The target is RelE, the toxin of a toxin–antitoxin addiction module from Bifidobacteriaceae. Its site combines an extended stretch near the N-terminus with neighboring helices, offering aromatic, aliphatic and positively charged side chains.

Target sequence: MPKPPFYSPIYLRDVKKYKQKHYDIEQVINIVRLICNGADSRELATYRDHILKGSYKGVHELHVSADVLLLYQVKEDCIIFLRLGSHDDLF

The starting design is a 67-residue minibinder: QLIYLLLGMTKKELEEKLEEVIKKYNLKILKKEEKKEGNYVRVIIKTNKGNIYYGYEDDVSYLAYMR

Co-folded model of the target and the binder:
């Protein structure tokens, strides 16, 4: 079932920084569309989507590109987008 | 289905795009639900043809329309 997106304020600032660097944000928008429309793990496998362990319970890490990660959570009624950035920036 | 999505707008641009979405999809607004957490504002607009979701904090925003 499709779920609406909600974004953390930090994620919105992450996106702004990538737009200012002329990163192709359309890649991110397309992936967000897939996630919100209910893409399963097979459809997301190209992006190496996986659930993080430990203190990140329920958080997905997805590779938009080699150096750009998307962190998000799947909730009952929505998808929460948390961060967009490099591994070093996010961890 | 997520029909329309924009990210990284200013608040002024958000207001303009919101009007454009309502007109483009011929939406009738039924209810508006707003939540504030400090300077972060999130809104759900329920329409006759699905929902609009938008939010902003200072100079960053998003807009989505989902049917």
């Amino acid at each position: 079932m499709p779920k609406p997106p909600f974004y953390s304020p930090i994620y919105l600032r992450d996106v702004k920084k990538y737009k200012q660097k002329h990163y192709d944000i359309e890649q991110v928008i397309n992936i967000v569309r897939l996630i919100c429309n209910g893409a399963d793990s097979r459809e997301l496998a190209t992006y190496r989507d996986h659930i993080l362990k430990g203190s990140y319970k329920g958080v997905h890490e997805l590779h938009v590109s080699a150096d750009v990660l998307l962190l998000y959570q799947v909730k009952e009624d929505c998808i929460i987008f948390l961060r967009l950035g490099s591994h070093d920036d996010l961890f | 289905q997520l029909i329309y999505l924009l990210l990284g707008m200013t608040k002024k641009e958000l207001e303009e795009k919101l009007e454009e979405v309502i007109k483009k999809y011929n939406l009738k607004i039924l209810k508006k639900e707003e939540k504030k957490e400090g300077n972060y504002v999130r809104v759900i607009i329920k329409t006759n043809k699905g929902n609009i979701y938008y939010g902003y904090e200072d100079d960053v925003s998003y807009l989505a329309y989902m049917r």

Every structure and outcome here is computed rather than measured, so effects on binding are informed guesses. Each candidate carries substitutions in the binder and is compared with the baseline, the best design so far.

## Candidate 1

The binder's Leu5 rests against the target's Tyr7, Ile29 and Val32, and its Ile44 against target Phe6. What does Leu5Phe + Ile44Leu do?

The pair is predicted to be harmful, and no reliable pose emerges. Both positions stay hydrophobic, so shape may be the problem, perhaps the bulk of the new ring.

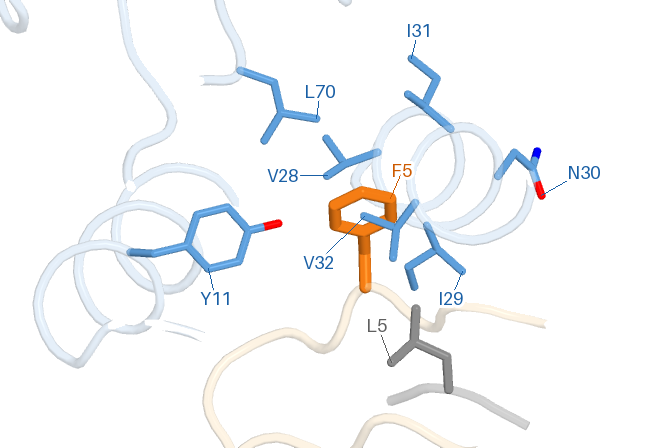
Leu5Phe is overlaid on the earlier pose near target Ile29 and Val32, with the old side chain gray, the new one orange and target residues blue. Each close-up shows one of several predicted models, with close polar atoms joined by dashes; some don't hold up in repeat predictions, and the text doesn't count them.

## Candidate 2

Binder Asp58 forms a salt bridge with target Arg13, while binder Tyr62 lies against target Tyr7 and Leu12. How does Asp58Gln + Tyr62Val fare?

It is far inferior by the score, with no dependable placement. A charge pair and a broad aromatic surface disappear together, and either loss could matter.

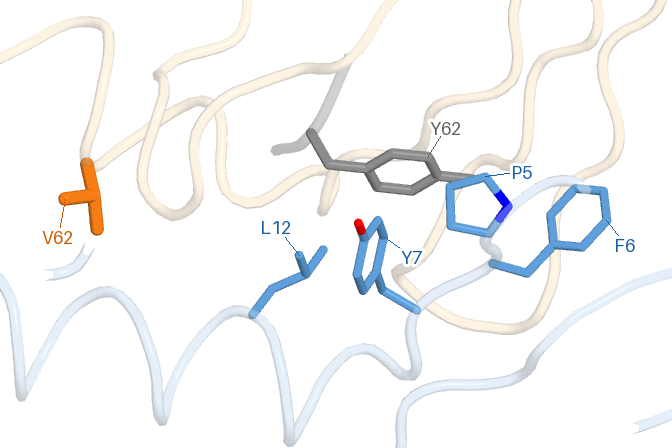
Tyr62Val is overlaid on the earlier pose near target Tyr7 and Leu12.

## Candidate 3

Binder Tyr40 hydrogen-bonds to the backbone of target Tyr7 and touches target Pro9; binder Asp59 has no steady partner. What follows from Tyr40Phe + Asp59Glu?

The change is predicted to be harmless but brings no gain, so the baseline stays. The binder adopts a different pose, with Phe40 against target Phe6 and Ile80 and Glu59 still unpaired. The missing hydroxyl may have helped fix the original orientation.

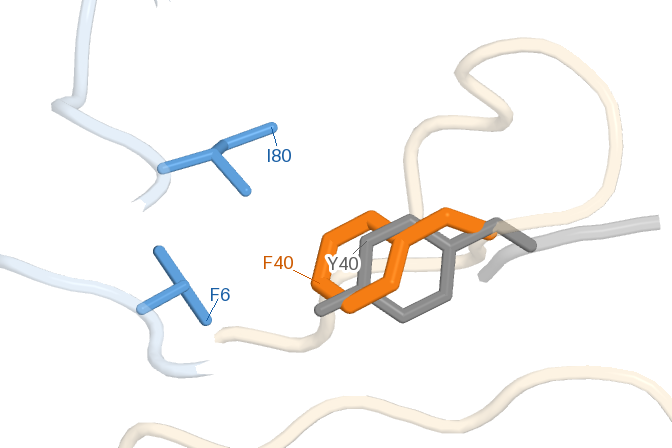
Tyr40Phe appears near target Phe6 and Ile80, with the old binder overlaid on the new pose.

## Candidate 4

Binder Gln1 hydrogen-bonds to target Asn37, and binder Glu57 touches target Pro9 and pairs with target Arg13. Where does Gln1Lys + Glu57Arg lead?

This candidate is inferior by the score, and its pose is uncertain. An arginine facing Arg13 plausibly turns attraction into repulsion, although Lys1 may contribute.

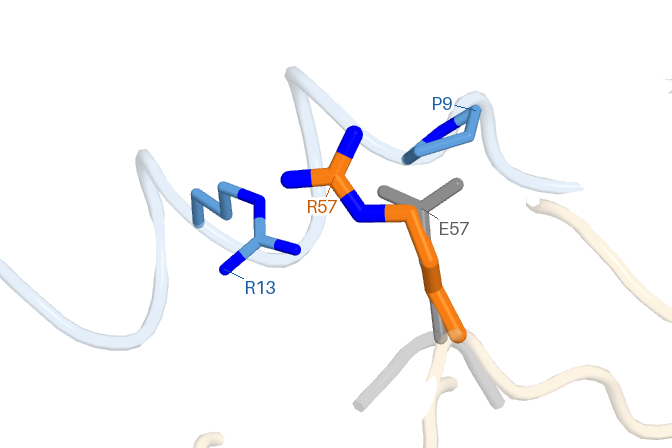
Glu57Arg is overlaid on the earlier pose near target Pro9 and Arg13.

## Candidate 5

With binder Gln1 still at target Asn37, and binder Leu5 at target Tyr7, Ile29 and Val32, what about Gln1Asn + Leu5Tyr?

These substitutions are predicted to be harmful and leave the docking unresolved. Both aromatic rings tried at position 5 accompany a setback, suggesting limited room, though neither is tested alone.

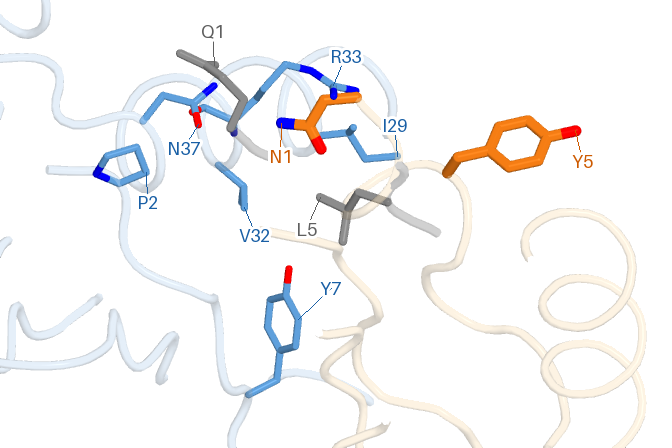
Gln1Asn + Leu5Tyr is overlaid on the earlier pose near target Tyr7, Ile29, Val32 and Asn37.

## Candidate 6

Binder Leu5 has those same hydrophobic neighbors, and binder Asp59 has no regular contact. What comes of Leu5Val + Asp59Asn?

The result is superior by the score and becomes the baseline. Val5 keeps only target Ile29, Asn59 grazes target Lys16, and binder Ile44 leaves target Phe6. These thinner contacts do not explain the gain, though a smaller residue may let the strand settle more easily.

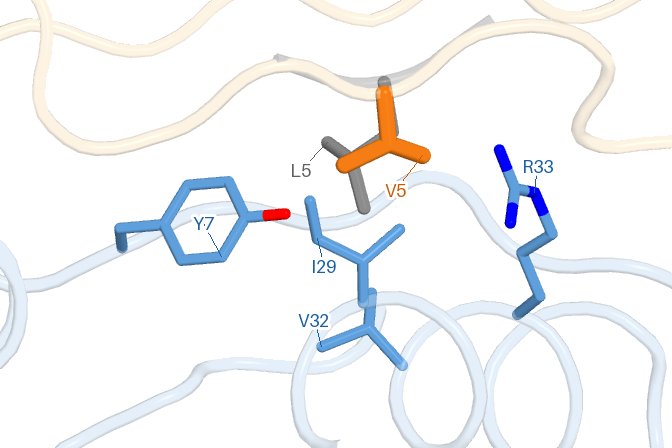
Leu5Val is shown near target Tyr7, Ile29 and Val32.

## Candidate 7

Binder Leu7 now nestles against target Tyr7, Tyr11 and Ile29, while binder Tyr40 holds the target's Tyr7 backbone and Pro9. What is the effect of Leu7Glu + Tyr40Leu?

It is predicted to be very harmful, with no credible pose. Burying a carboxylate among hydrophobic groups is probably costly, and leucine cannot supply tyrosine's side-chain hydrogen bond.

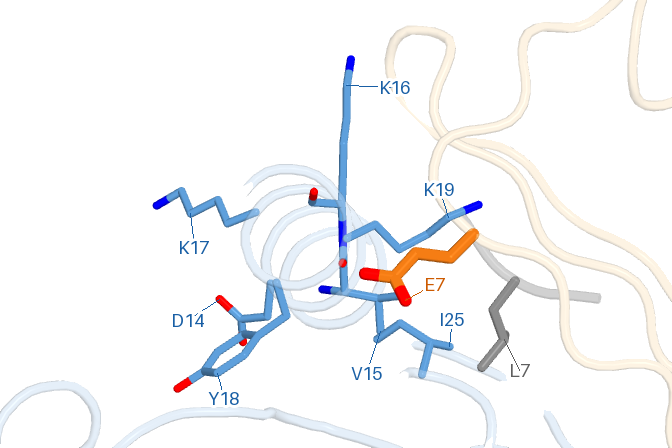
Leu7Glu is overlaid on the earlier pose near target Val15, Tyr18 and Lys19.

## Candidate 8

Binder Glu57 meets target Pro9 and Arg13, and binder Ser61 just brushes target Leu12. How does Glu57Asp + Ser61Asp compare?

By the score it is far inferior, and the binder finds no settled position. Position 57 keeps its charge, so the new acid near hydrophobic Leu12 is the likelier cause.

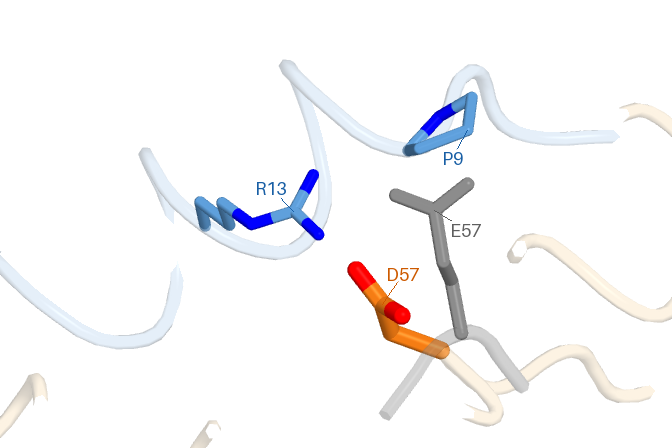
Glu57Asp is overlaid on the earlier pose near target Pro9 and Arg13.

## Candidate 9

Binder Glu57 pairs with target Arg13, and binder Tyr62 covers target Tyr7 and Leu12. What happens with Glu57Tyr + Tyr62Leu?

The combination is predicted to be strongly harmful, and no convincing complex forms. As in candidate 2, an acid facing Arg13 goes along with the ring at 62, so their costs cannot be separated.

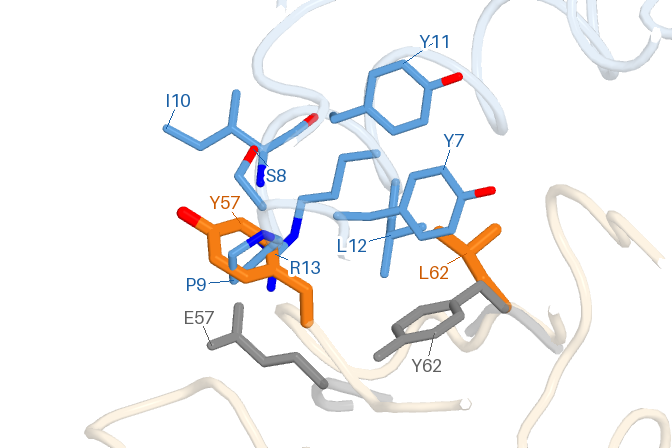
Glu57Tyr + Tyr62Leu is overlaid on the earlier pose near target Tyr7, Pro9, Leu12 and Arg13.

## Candidate 10

Binder Val60 sits against target Leu12, Arg13 and Lys16, and binder Tyr40 bonds to the target's Tyr7 backbone. What should we expect of Tyr40Ile + Val60Trp?

This candidate is far inferior by the score and cannot be placed reliably. Tryptophan may crowd the helix, while isoleucine gives up both ring and hydroxyl.

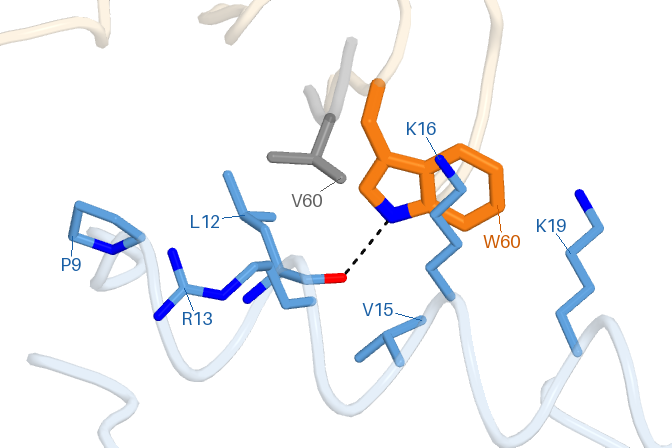
Val60Trp is shown near target Leu12, Arg13 and Lys16.

## Candidate 11

Binder Gly8 makes a backbone hydrogen bond with target Lys19, and binder Asn59 lightly touches target Lys16. What does Gly8Gln + Asn59Asp bring?

The pair is predicted to be helpful and is carried forward. Gln8 hydrogen-bonds to the target's Leu12 backbone and leans on its Lys16 and Lys19. The restored Asp59 now forms a salt bridge with Lys16. Added surface and matched charge could both contribute.

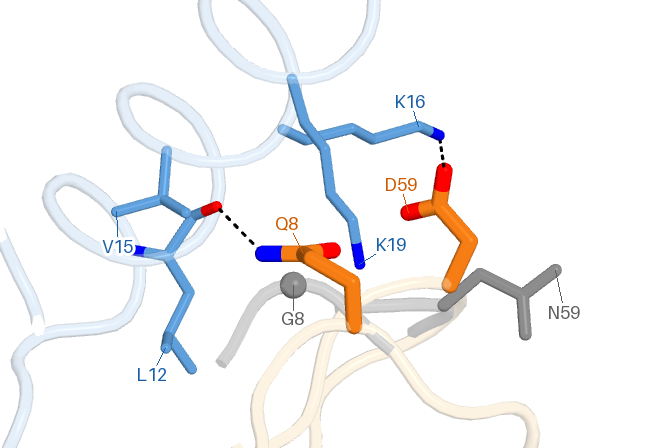
Gly8Gln + Asn59Asp is shown near target Leu12, Lys16 and Lys19.

## Candidate 12

Binder Gln8 contacts target Leu12, Lys16 and Lys19, and binder Glu57 contacts target Pro9 and Arg13. How does Gln8Leu + Glu57Asp turn out?

It is superior by the score, giving a new baseline. Leu8 fits against target Leu12, Val15 and Lys16, while Asp57 keeps the Arg13 bridge but leaves Pro9. Binder Tyr40 gains target Leu12, and binder Val60 gains target Pro9. Hydrophobic packing may suit this helix face better than glutamine's hydrogen bond. Aspartate's acceptability at 57 also casts further suspicion on Ser61Asp in candidate 8.

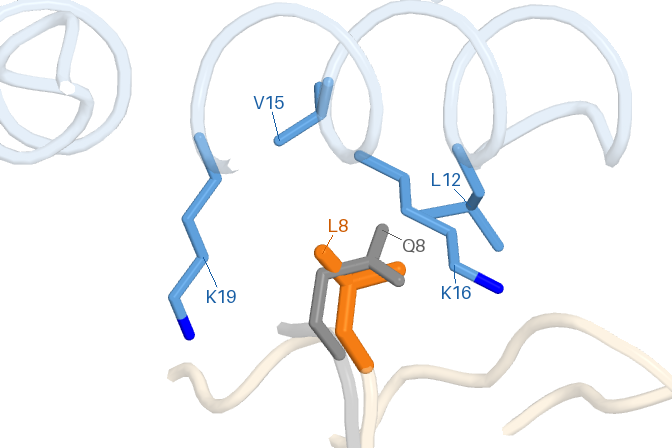
Gln8Leu is shown near target Leu12, Val15 and Lys16.

## Candidate 13

Binder Leu2 touches target Pro5, Arg33 and Cys36 and makes a backbone hydrogen bond with target Asn37; binder Arg42 lies on target Phe6. What about Leu2Ala + Arg42Glu?

The substitutions are predicted to be harmful. Ala2 has no lasting contact, and Glu42 only skims target Phe6 and Tyr7. Both shorter side chains probably surrender useful packing.

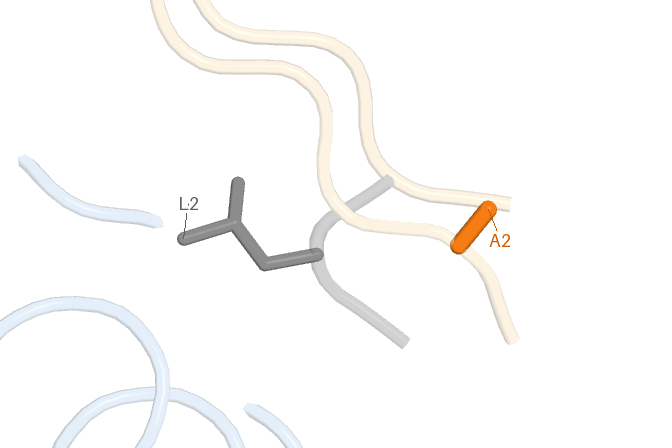
Leu2Ala appears with the old binder overlaid on the new pose and no target residue close enough to draw.

## Candidate 14

Binder Leu2 lies by target Pro5, Arg33 and Cys36, and binder Tyr62 by target Tyr7 and Leu12. What does Leu2His + Tyr62Gln do?

The score marks it as far inferior, and no trustworthy pose remains. More polar side chains likely serve these nonpolar contacts poorly.

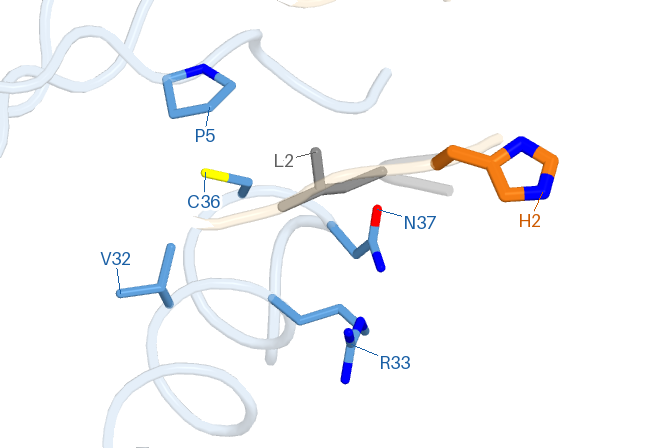
Leu2His is shown near target Pro5, Arg33 and Cys36.

## Candidate 15

Binder Arg42 rests on target Phe6, and binder Asp57 pairs with target Arg13. What follows from Arg42Asp + Asp57Lys?

Reversing both charges is predicted to be very harmful, leaving the binder's placement unclear. Lysine probably repels Arg13, echoing candidate 4, and aspartate offers little surface to Phe6.

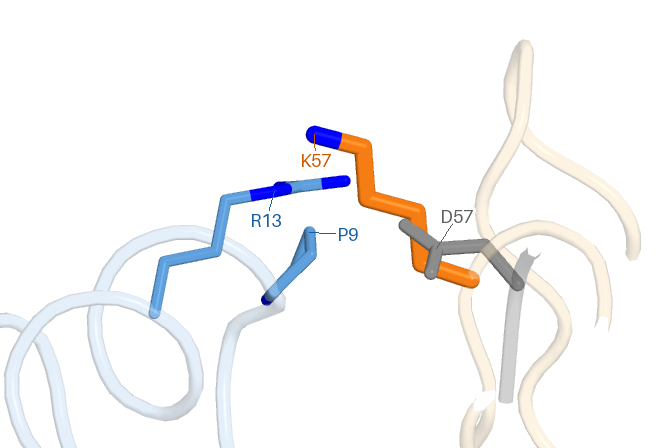
Asp57Lys is overlaid on the earlier pose near target Pro9 and Arg13.

## Candidate 16

Binder Leu7 touches target Tyr7 and Ile29; binder Tyr40 bonds to the target's Tyr7 backbone and touches its Pro9 and Leu12. How does Leu7Phe + Tyr40Trp fare?

It is far inferior by the score. Phe7 adds target Tyr11 and Leu12 to its contacts, while Trp40 keeps its packing but loses the hydrogen bond. Since candidate 3 loses that bond without penalty, albeit in another pose, crowding may also be involved.

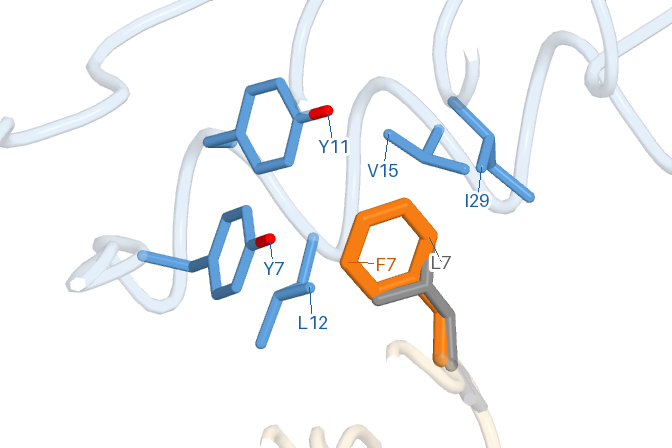
Leu7Phe is shown near target Tyr7, Tyr11, Leu12 and Ile29.

## Candidate 17

Binder Tyr53 lies against target Pro4 and Phe6, and binder Tyr62 against target Tyr7 and Leu12. Where does Tyr53Asp + Tyr62Met lead?

Removing both rings is predicted to be severely harmful, and the pose becomes unreliable. Aspartate is a poor match for proline and phenylalanine, and flexible methionine may not replace a flat ring.

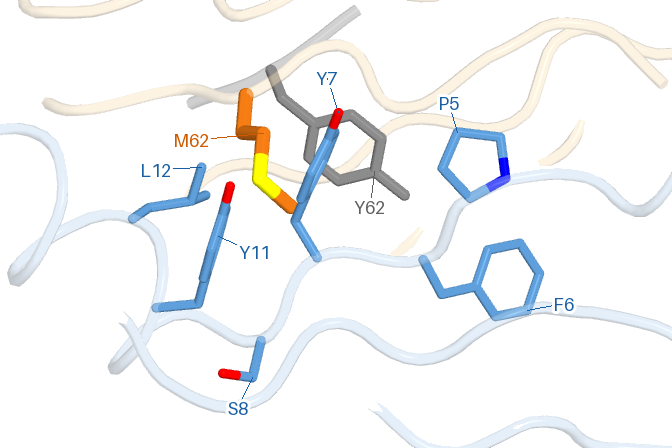
Tyr62Met is overlaid on the earlier pose near target Tyr7 and Leu12.

## What the target wants

Candidate 12 is the best overall, far superior to the start by the score and with a confidently predicted interface. Its net substitutions are Leu5Val + Gly8Leu + Glu57Asp.

Final sequence: QLIYVLLLMTKKELEEKLEEVIKKYNLKILKKEEKKEGNYVRVIIKTNKGNIYYGYDDDVSYLAYMR

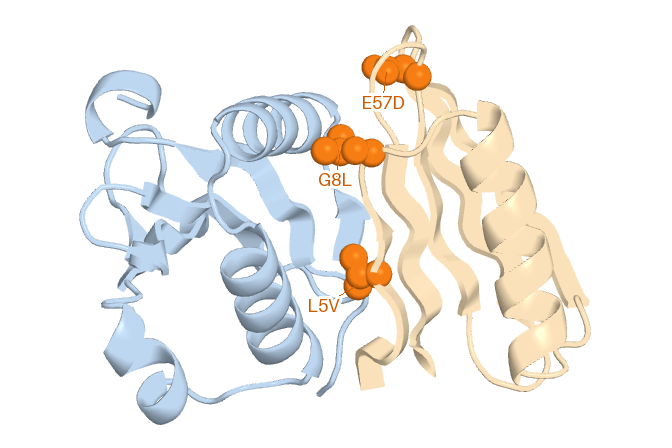
The final complex shows the target in pale blue, the binder in pale orange and side chains that differ from the start as orange spheres.

The predictions favor moderately sized hydrophobic residues on the binder: Leu2 at target Pro5, Arg33 and Cys36, Leu7 at target Tyr7 and Ile29, and Leu8 and Val60 around target Leu12. A small valine suits position 5, although it holds no steady contact in the final model.

They also favor keeping binder Tyr40 for its hydrogen bond to the target's backbone, and binder Tyr62 over target Tyr7 and Leu12. Binder Arg42, Ile44 and Tyr53 cover target Phe6, and binder Met66 covers target Pro2 through Pro4. Acids at binder positions 57 and 59 complement the target's Arg13 and Lys16.

The predictions argue against positive charge at binder position 57, acids at 7, 42, 53 or 61, bulky rings at 5, 7 or 60, and losing the ring at 40 or 62. Because every substitution comes paired with another, each of these preferences remains an inference.